# Nanobody variants against a Nocardia DUF4440 domain-containing protein

Target sequence: METQGFIDEIIDFHVAVTELFAGTAPDRAGAVDALLDRFDPEFTMITPVGGVLTKAGLRNLFQDGFGKTPDLVIDITEIVPIATTATSGLVRYAEFQRAGTDAILRRSTAYFVRAEGRVLWRHLHETFADS

Starting nanobody, numbered sequentially along the chain: QVQLVETGGGLVQAGGSLRLSCAASGSTSGIKAMGWFRQAPGKEREFVATIEWILGFPYYADSVKGRFTISRDNGKNMVYLQMHSLKPEDTAIYYCAANVNSGSLLSDEYAYWGQGTQVTVSS

This is the structural model for those sequences.
């Protein structure tokens, strides 16, 4: 039950990301805000290229990325809960991105917190992987 | 394999601007990220900026944040480094590099490098 909520968020988030970057979301400003609302105020991310991002940094990236990748497809696989409680979850997964002939595999570890009944991304660490 | 060619280097006065370009050719469908590195005389090569290939998330060294911008054209194998507010400390050979699927071993490293382009910032 708690674990499934974290798994569902991983899947649902990447559907929303795909709609934002592909430009199929119905409202640009609303889509960016909706995506950002999934993140804890103290969210941080380590990207595959070694950058550290905050929630504020993500707003700029989502705004700049809207509609820039019309043929984007993201497939989530290999979802493995590592440690969960009623209010937190550490989950790893694989993320396969495709756009035209470009393809990238990432392996990701996500840490979630539950606040006021909502699942929020608290930290994300991703690495490149070979497919 | 991937070949990388840098252009846009030159001599500029402090406070000036330059735009570097990097063209990737060959087996480019496996590119995961591209970046810019630089090496000043007598110093080790240092990271400047990188861009994730599909979603285009950039990352910058602290020394260039707010002054340099990395970008790519969608659907093109071109990466750019727009440099503003250049300082004499930015003087270096700038290298384009690509992180590409190896298919045989784990690799998060930049395996392909251009020959470099000189940027000289006079005071």
């Amino acid at each position: 039950m708690e674990t499934q909520g974290f798994i569902d968020e991983i899947i649902d988030f990447h559907v929303a990301v795909t709609e934002l970057f592909a430009g199929t979301a119905p409202d640009r400003a609303g889509a960016v805000d909706a995506l950002l609302d999934r993140f804890d105020p103290e969210f941080t991310m380590i990207t595959p290229v070694g950058g550290v991002l905050t929630k504020a940094g993500l707003r700029n990236l989502f705004q700049d990325g809207f509609g820039k990748t019309p043929d984007l497809v993201i497939d989530i696989t290999e979802i493995v809960p590592i440690a969960t409680t009623a209010t937190s979850g550490l989950v790893r997964y694989a993320e396969f991105q495709r756009a035209g002939t470009d393809a990238i595999l990432r392996r990701s570890t996500a840490y979630f917190v539950r606040a006021e009944g909502r699942v929020l991304w608290r930290h994300l660490h991703e690495t490149f992987a070979d497919s | 394999q991937v070949q990388l060619v840098e252009t846009g280097g030159g001599l500029v006065q402090a406070g000036g601007s330059l735009r570097l370009s990097c063209a990737a050719s060959g087996s480019t469908s496996g590119i995961k990220a591209m970046g810019w590195f630089r090496q000043a005389p007598g110093k080790e090569r240092e990271f400047v900026a990188t861009i994730e290939w599909i979603l285009g998330f950039p990352y910058y060294a602290d020394s260039v944040k707010g002054r340099f911008t990395i970008s790519r054209d969608n659907g093109k194998n071109m990466v750019y480094l727009q440099m503003h507010s250049l300082k004499p400390e930015d003087t270096a050979i700038y290298y384009c590099a690509a992180n590409v699927n190896s298919g045989s071993l784990l690799s998060d490293e930049y395996a392909y490098w251009g020959q470099g382009t000189q940027v000289t910032v006079s005071s």

All structures and binding outcomes here were computed, and experiments might show otherwise.

## Arginine in place of Lys32, leucine in place of Ala33 and Phe57

The predicted binding call for these nanobody changes was a gain, and this variant became the running best. In CDR1, Arg32 kept lysine's contacts with target Phe128 and Asp130 and added a hydrogen bond to the Ala129 backbone. Leu33 reached target Val49 as well as Phe128. In CDR2, Leu57 traded target Phe21 for Thr47 and Leu53 while keeping Leu61. The pose also shifted, so no single change could be credited.

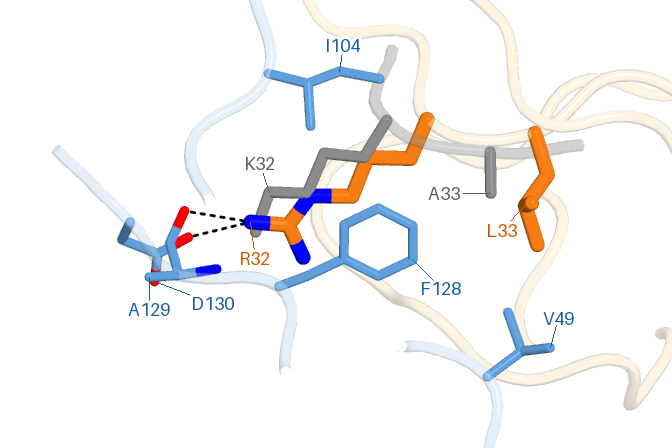
Binder Arg32 and Leu33 near target Val49, Phe128, Ala129 and Asp130, with old side chains gray, new ones orange and target residues blue. In every panel, a dashed line is a polar contact in that particular model; the text counts only contacts that most of the models share.

## Proline in place of Ser29, histidine in place of Arg32, tyrosine in place of Ile54

Checked in silico, this variant looked like a major downgrade and could not be placed reliably on the target. Histidine, shorter and mostly neutral, was an unlikely substitute in Arg32's salt bridge. Tyrosine may have crowded the CDR2 site where Ile54 met target Gln97 and Ile104.

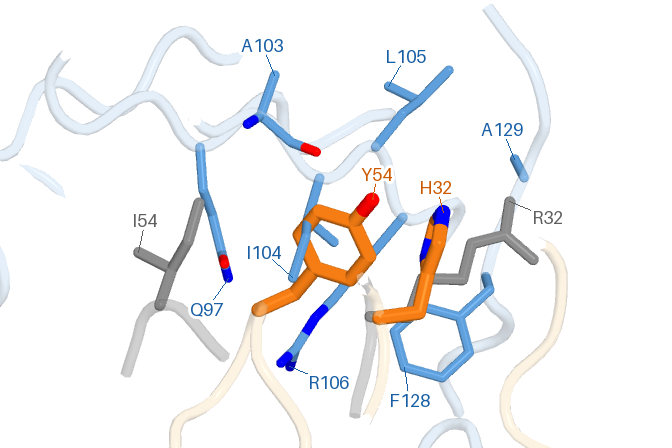
Binder Tyr54 and His32, laid onto the earlier pose, near target Gln97, Ile104 and Phe128.

## Tyrosine in place of Arg32, isoleucine in place of Glu52, aspartate in place of Tyr59

The modeling suggested much looser binding than the running best, with no trustworthy complex. The changes removed the side chains behind two salt bridges, Arg32 to target Asp130 and CDR2's Glu52 to target Arg106, along with the Tyr59 ring that lay against target Thr47 and Val49.

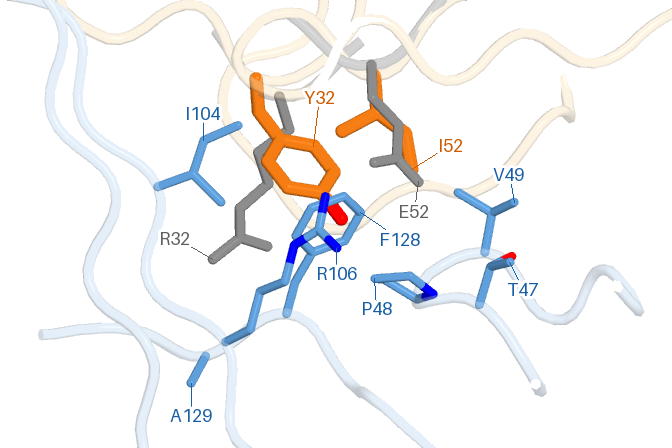
Binder Tyr32 and Ile52, laid onto the earlier pose, near target Val49, Arg106 and Phe128.

## Lysine in place of Arg32, alanine in place of Leu33, tyrosine in place of Leu57

With these changes, binding dropped sharply, per the model. Restoring the two original CDR1 residues gave up their contacts with target Ala129 and Val49. Tyr57 added target Met45, but binder Tyr59 lost its hydrogen bond to target Thr47. The broader reach of the ring evidently did not compensate.

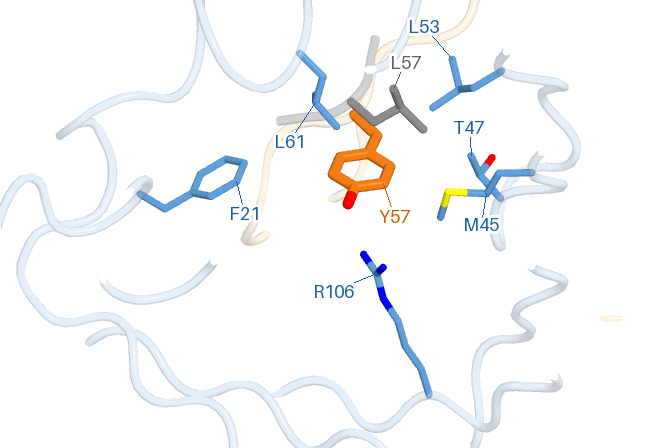
Binder Tyr57 near target Met45, Thr47, Leu53 and Leu61.

## Alanine in place of Ser29, isoleucine in place of Leu33, arginine in place of Tyr59

Grafting these changes onto the running best greatly loosened its predicted grip. Ile33 kept target Val49 but lost Phe128. Arg59 lay along target Val49, Gly50 and Gly51 without tyrosine's hydrogen bond to Thr47, bringing a charge to a stretch with no opposite charge to meet it. Position 29 remained peripheral.

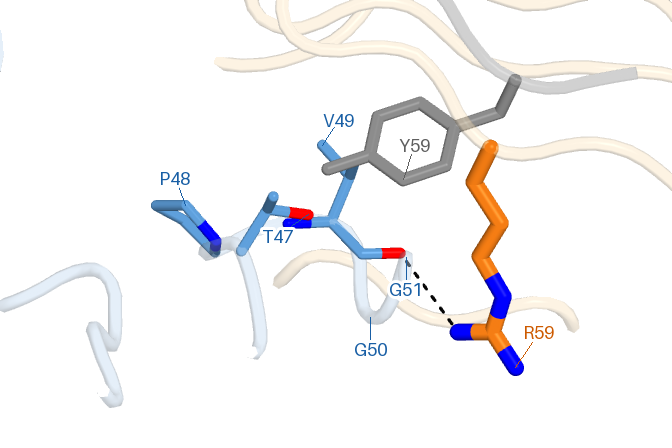
Binder Arg59 near target Thr47, Val49, Gly50 and Gly51.

## Arginine in place of Gly30 and Ile31, glycine in place of Ser102

The computed binding call was a gain, making this variant the running best. CDR1 positions 30 and 31, previously little involved, both formed backbone-mediated hydrogen bonds with target Asp102. Arg31 also made a salt bridge to it, while framework Arg72 lost its own. Binder Thr28 switched its hydrogen bonding from target Asp102 to Thr101, and binder Ile54 gained a backbone hydrogen bond with target Thr69. CDR3 position 102 only grazed target Phe128 before and after, so better anchoring of CDR1 on the acidic loop seemed the likelier explanation.

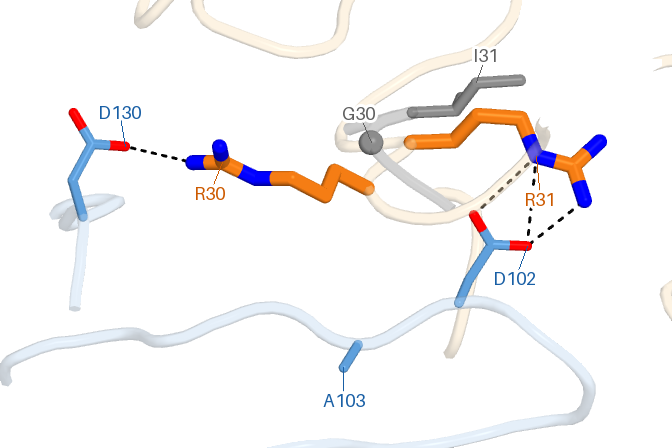
Binder Arg30 and Arg31 near target Asp102, Ala103 and Asp130.

## Leucine in place of Ile54, tyrosine in place of Gly103 and Ser104

In silico, this variant looked like a downgrade. The CDR3 tyrosines found new contacts along target Val49 to Gly51, including a main-chain hydrogen bond. However, Leu54 lost isoleucine's contacts with target Arg98 and Ala99, and binder Thr28 and Ser29 lost their hydrogen bonds to the target.

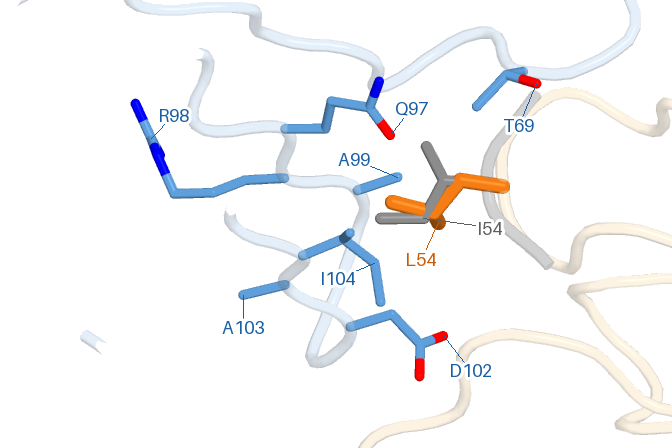
Binder Leu54 near target Thr69, Gln97, Arg98, Ala99 and Ile104.

## Lysine in place of Arg30, leucine in place of Ile54 and Ser104

The modeled complex suggested looser binding than the running best. Lys30 lost the hydrogen bond to target Asp102, and Leu104 found no stable partner. Leu54 again missed target Arg98 and Ala99, suggesting that isoleucine's branching closer to the backbone fitted this site better.

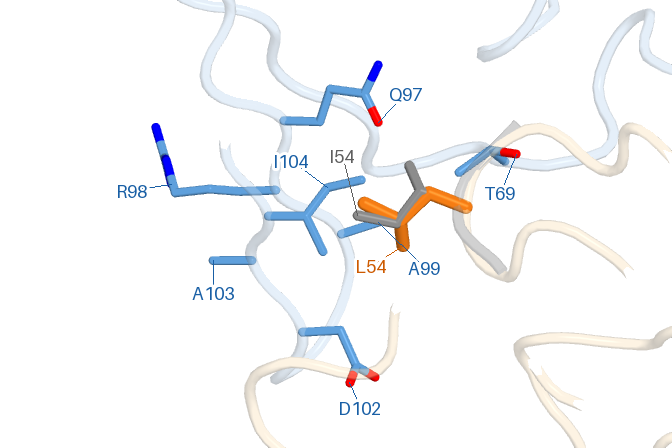
Binder Leu54 beside target Gln97, Arg98, Ala99 and Ile104.

## Histidine in place of Ser29, isoleucine in place of Arg32, tryptophan in place of Leu55

Binding fell steeply with this set, according to the model. His29 preserved the main-chain bond to target Ala103. Ile32 touched target Phe128 but could not replace arginine's bonds to Ala129 and Asp130. In CDR2, Trp55 extended beyond target Phe21 and Leu72 to Val17, Ile74, Gln97 and Arg106, while neighboring Ile54 lost its bond to target Thr69.

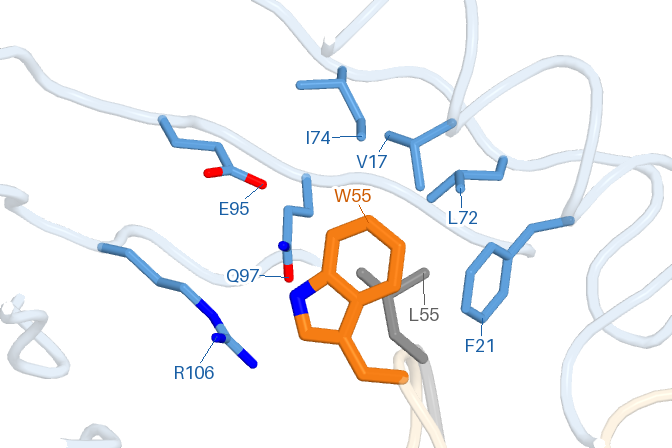
Binder Trp55 among target Val17, Phe21, Leu72, Ile74 and Gln97.

## Lysine in place of Arg31, tyrosine in place of Trp53, methionine in place of Gly56

Adding these changes to the running best weakened its computed grip considerably. Lys31 made no salt bridge with target Asp102, Tyr53 lacked tryptophan's hydrogen bond to it, and binder Arg30 let go of it too. Met56 reached target Lys68 in CDR2's favor, but the polar contacts around target Asp102 probably mattered more.

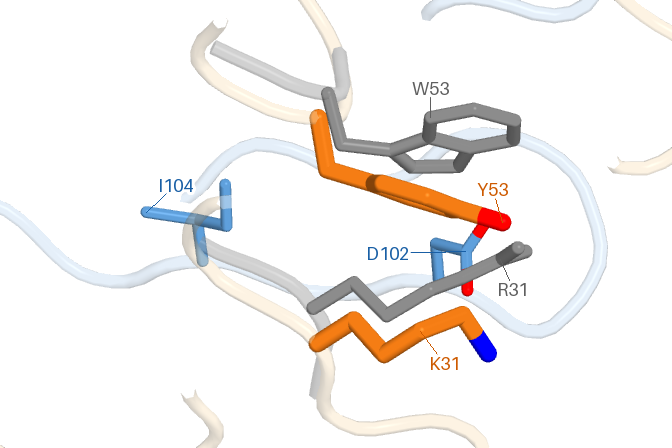
Binder Lys31 and Tyr53 near target Asp102 and Ile104.

## Asparagine in place of Arg30, isoleucine in place of Arg31, lysine in place of Arg32

The predicted call was a loss. Positions 30 and 31 released target Asp102, and Lys32 kept only target Phe128, losing Ala129 and Asp130. Lysine retained a positive charge, but arginine's reach and additional hydrogen-bond donors may have suited this site better.

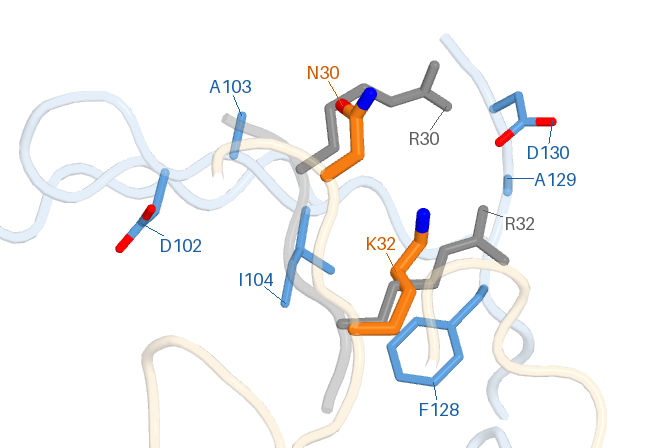
Binder Lys32 and Asn30 near target Asp102, Phe128, Ala129 and Asp130.

## Isoleucine in place of Arg31, tryptophan in place of Leu55, valine in place of Gly103

The in silico check pointed to a downgrade. Trp55 again spread across the hydrophobic site around target Phe21, and Val103 stayed marginal. Ile31 could not pair with target Asp102, and binder Thr28 and Arg30 lost their hydrogen bonds. Since both Trp55 variants also removed a CDR1 arginine, tryptophan's own effect remained unresolved.

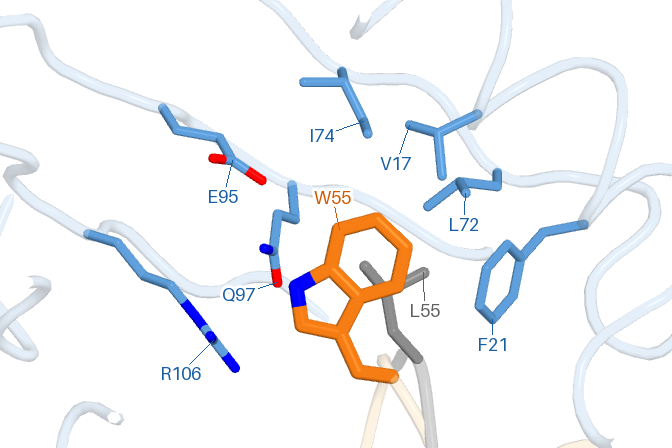
Binder Trp55 near target Val17, Phe21, Leu72 and Ile74.

## Glutamate in place of Leu33, alanine in place of Leu57, valine in place of Ser107

Relative to the running best, the modeled complex suggested far looser binding. Glu33 set a charge against nonpolar target Val49 and Phe128, probably at a cost in shedding water. Ala57 was too short to do more than brush target Thr47, Leu53 and Leu61. CDR3 position 107 had no lasting contact in either form.

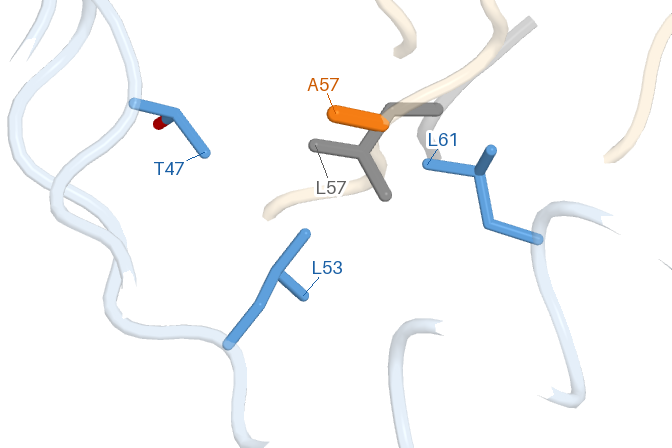
Binder Ala57 facing target Thr47, Leu53 and Leu61.

## Lysine in place of Arg31, phenylalanine in place of Glu52, histidine in place of Tyr59

With this combination, modeled binding dropped. Lys31 kept the interactions with target Asp102 this time. Phe52 exchanged the salt bridge with target Arg106 for broad packing from Pro48 to Phe128, and His59 lost target Thr47. The added nonpolar contact apparently did not repay the lost polar bonds.

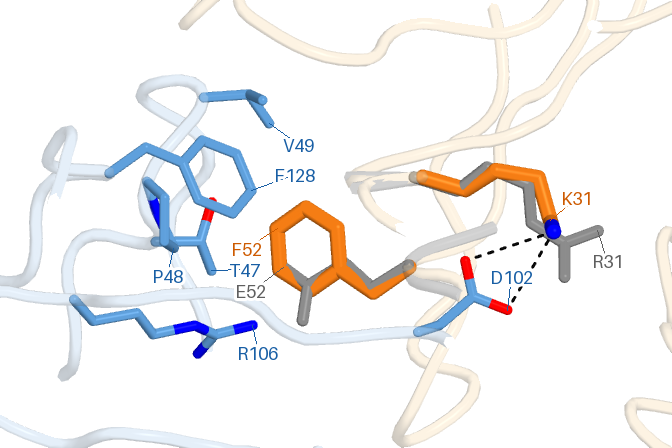
Binder Phe52 and Lys31 near target Val49, Asp102, Arg106 and Phe128.

## Glycine in place of Arg30 and Ser104, arginine in place of Asn101

Grafted onto the running best, these changes loosened its predicted grip. Gly30 left target Asp102, and binder Thr28 and Ser29 lost their hydrogen bonds, perhaps because the loop became more flexible. In CDR3, neither Arg101 nor Gly104 engaged the target, so moving a positive charge there recovered no contact.

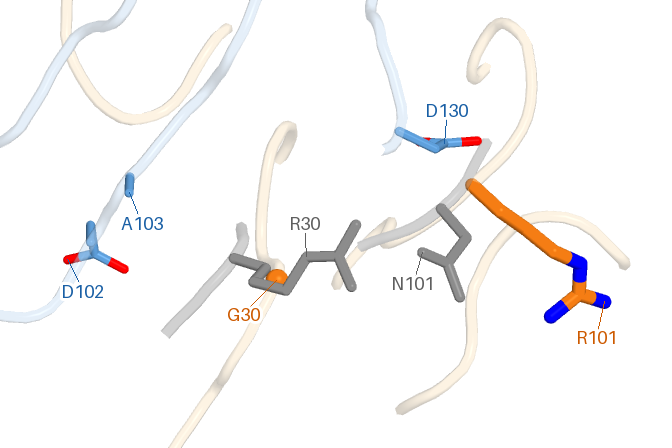
Binder Gly30 and Arg101, with target Asp102, Ala103 and Asp130.

## Asparagine in place of Arg30, glutamate in place of Leu33, glycine in place of Ser104

The computed call was a large loss. Asn30 traded the bond to target Asp102 for a main-chain bond with Thr101, and Gly104 gave up a faint contact with target Val49. Glu33 again sat against that valine. Both Glu33 variants fared very poorly, consistent with a penalty for charge there.

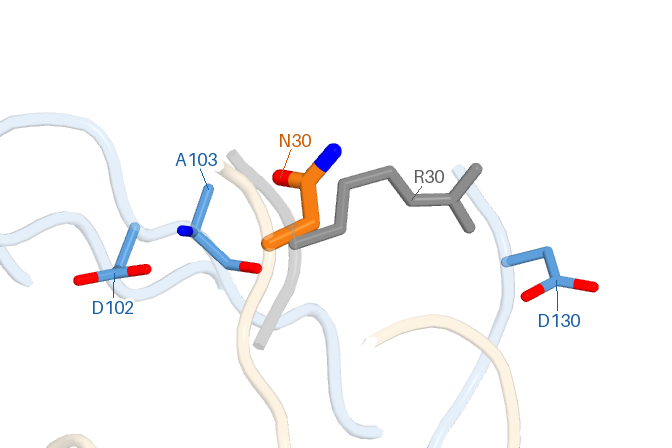
Binder Asn30 near target Asp102 and Ala103.

## Isoleucine in place of Arg31, serine in place of Leu57, alanine in place of Ser104

Checked computationally, this variant looked like a downgrade. Ile31 again forfeited target Asp102, and small, polar Ser57 largely withdrew from the patch around target Leu61. Ala104 settled against target Val49, apparently too little to compensate.

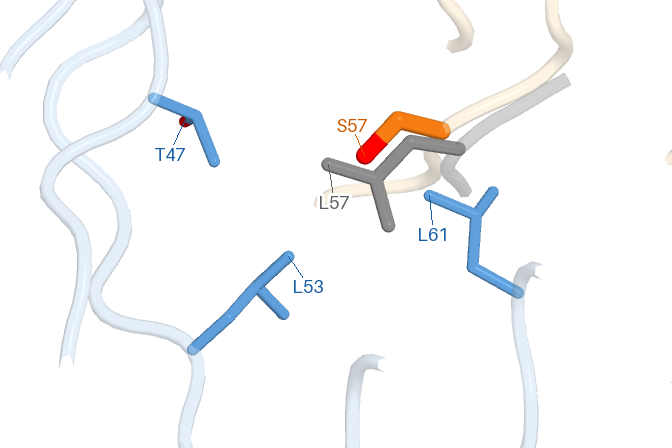
Binder Ser57 facing target Thr47, Leu53 and Leu61.

## The overall best and what the predictions favored

The best design carried Arg30, Arg31, Arg32, Leu33, Leu57 and Gly102. It was predicted to bind far better than the starting nanobody, with a confidently modeled interface.

Final sequence: QVQLVETGGGLVQAGGSLRLSCAASGSTSRRRLMGWFRQAPGKEREFVATIEWILGLPYYADSVKGRFTISRDNGKNMVYLQMHSLKPEDTAIYYCAANVNGGSLLSDEYAYWGQGTQVTVSS

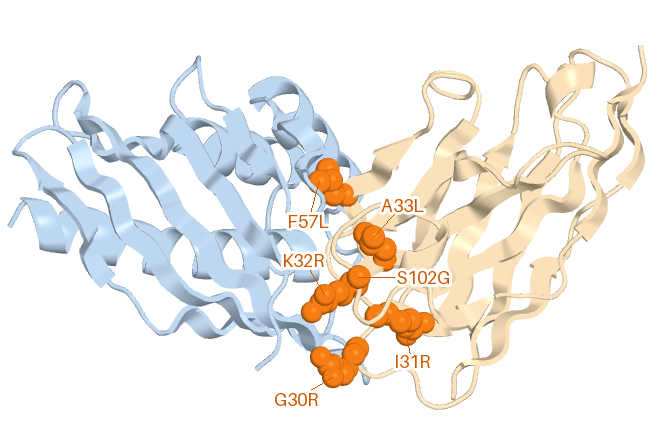
The final complex, with the target pale blue, the binder pale orange and side chains that differ from the start as orange spheres.

Because changes always came in groups, these preferences were inferences. The predictions favored a positively charged CDR1, with Arg30 and Arg31 at target Asp102, Arg32 at target Phe128, Ala129 and Asp130, and Thr28 hydrogen-bonded to target Thr101. Position 33 suited a nonpolar leucine against target Val49.

In CDR2, they favored an acid at 52 for target Arg106, and hydrogen-bonding aromatics in Trp53 and Tyr59 for target Asp102 and Thr47. Medium aliphatic side chains filled the rest: Ile54 by target Gln97 to Ala99, Leu55 against target Phe21 and Leu72, and Leu57 against target Thr47, Leu53 and Leu61.

The predictions argued against removing the CDR1 arginines, putting charge at 33 or 59, or shrinking 57. Extra contacts from larger rings or from CDR3 never made up for weakening the CDR1 hydrogen bonds and salt bridges.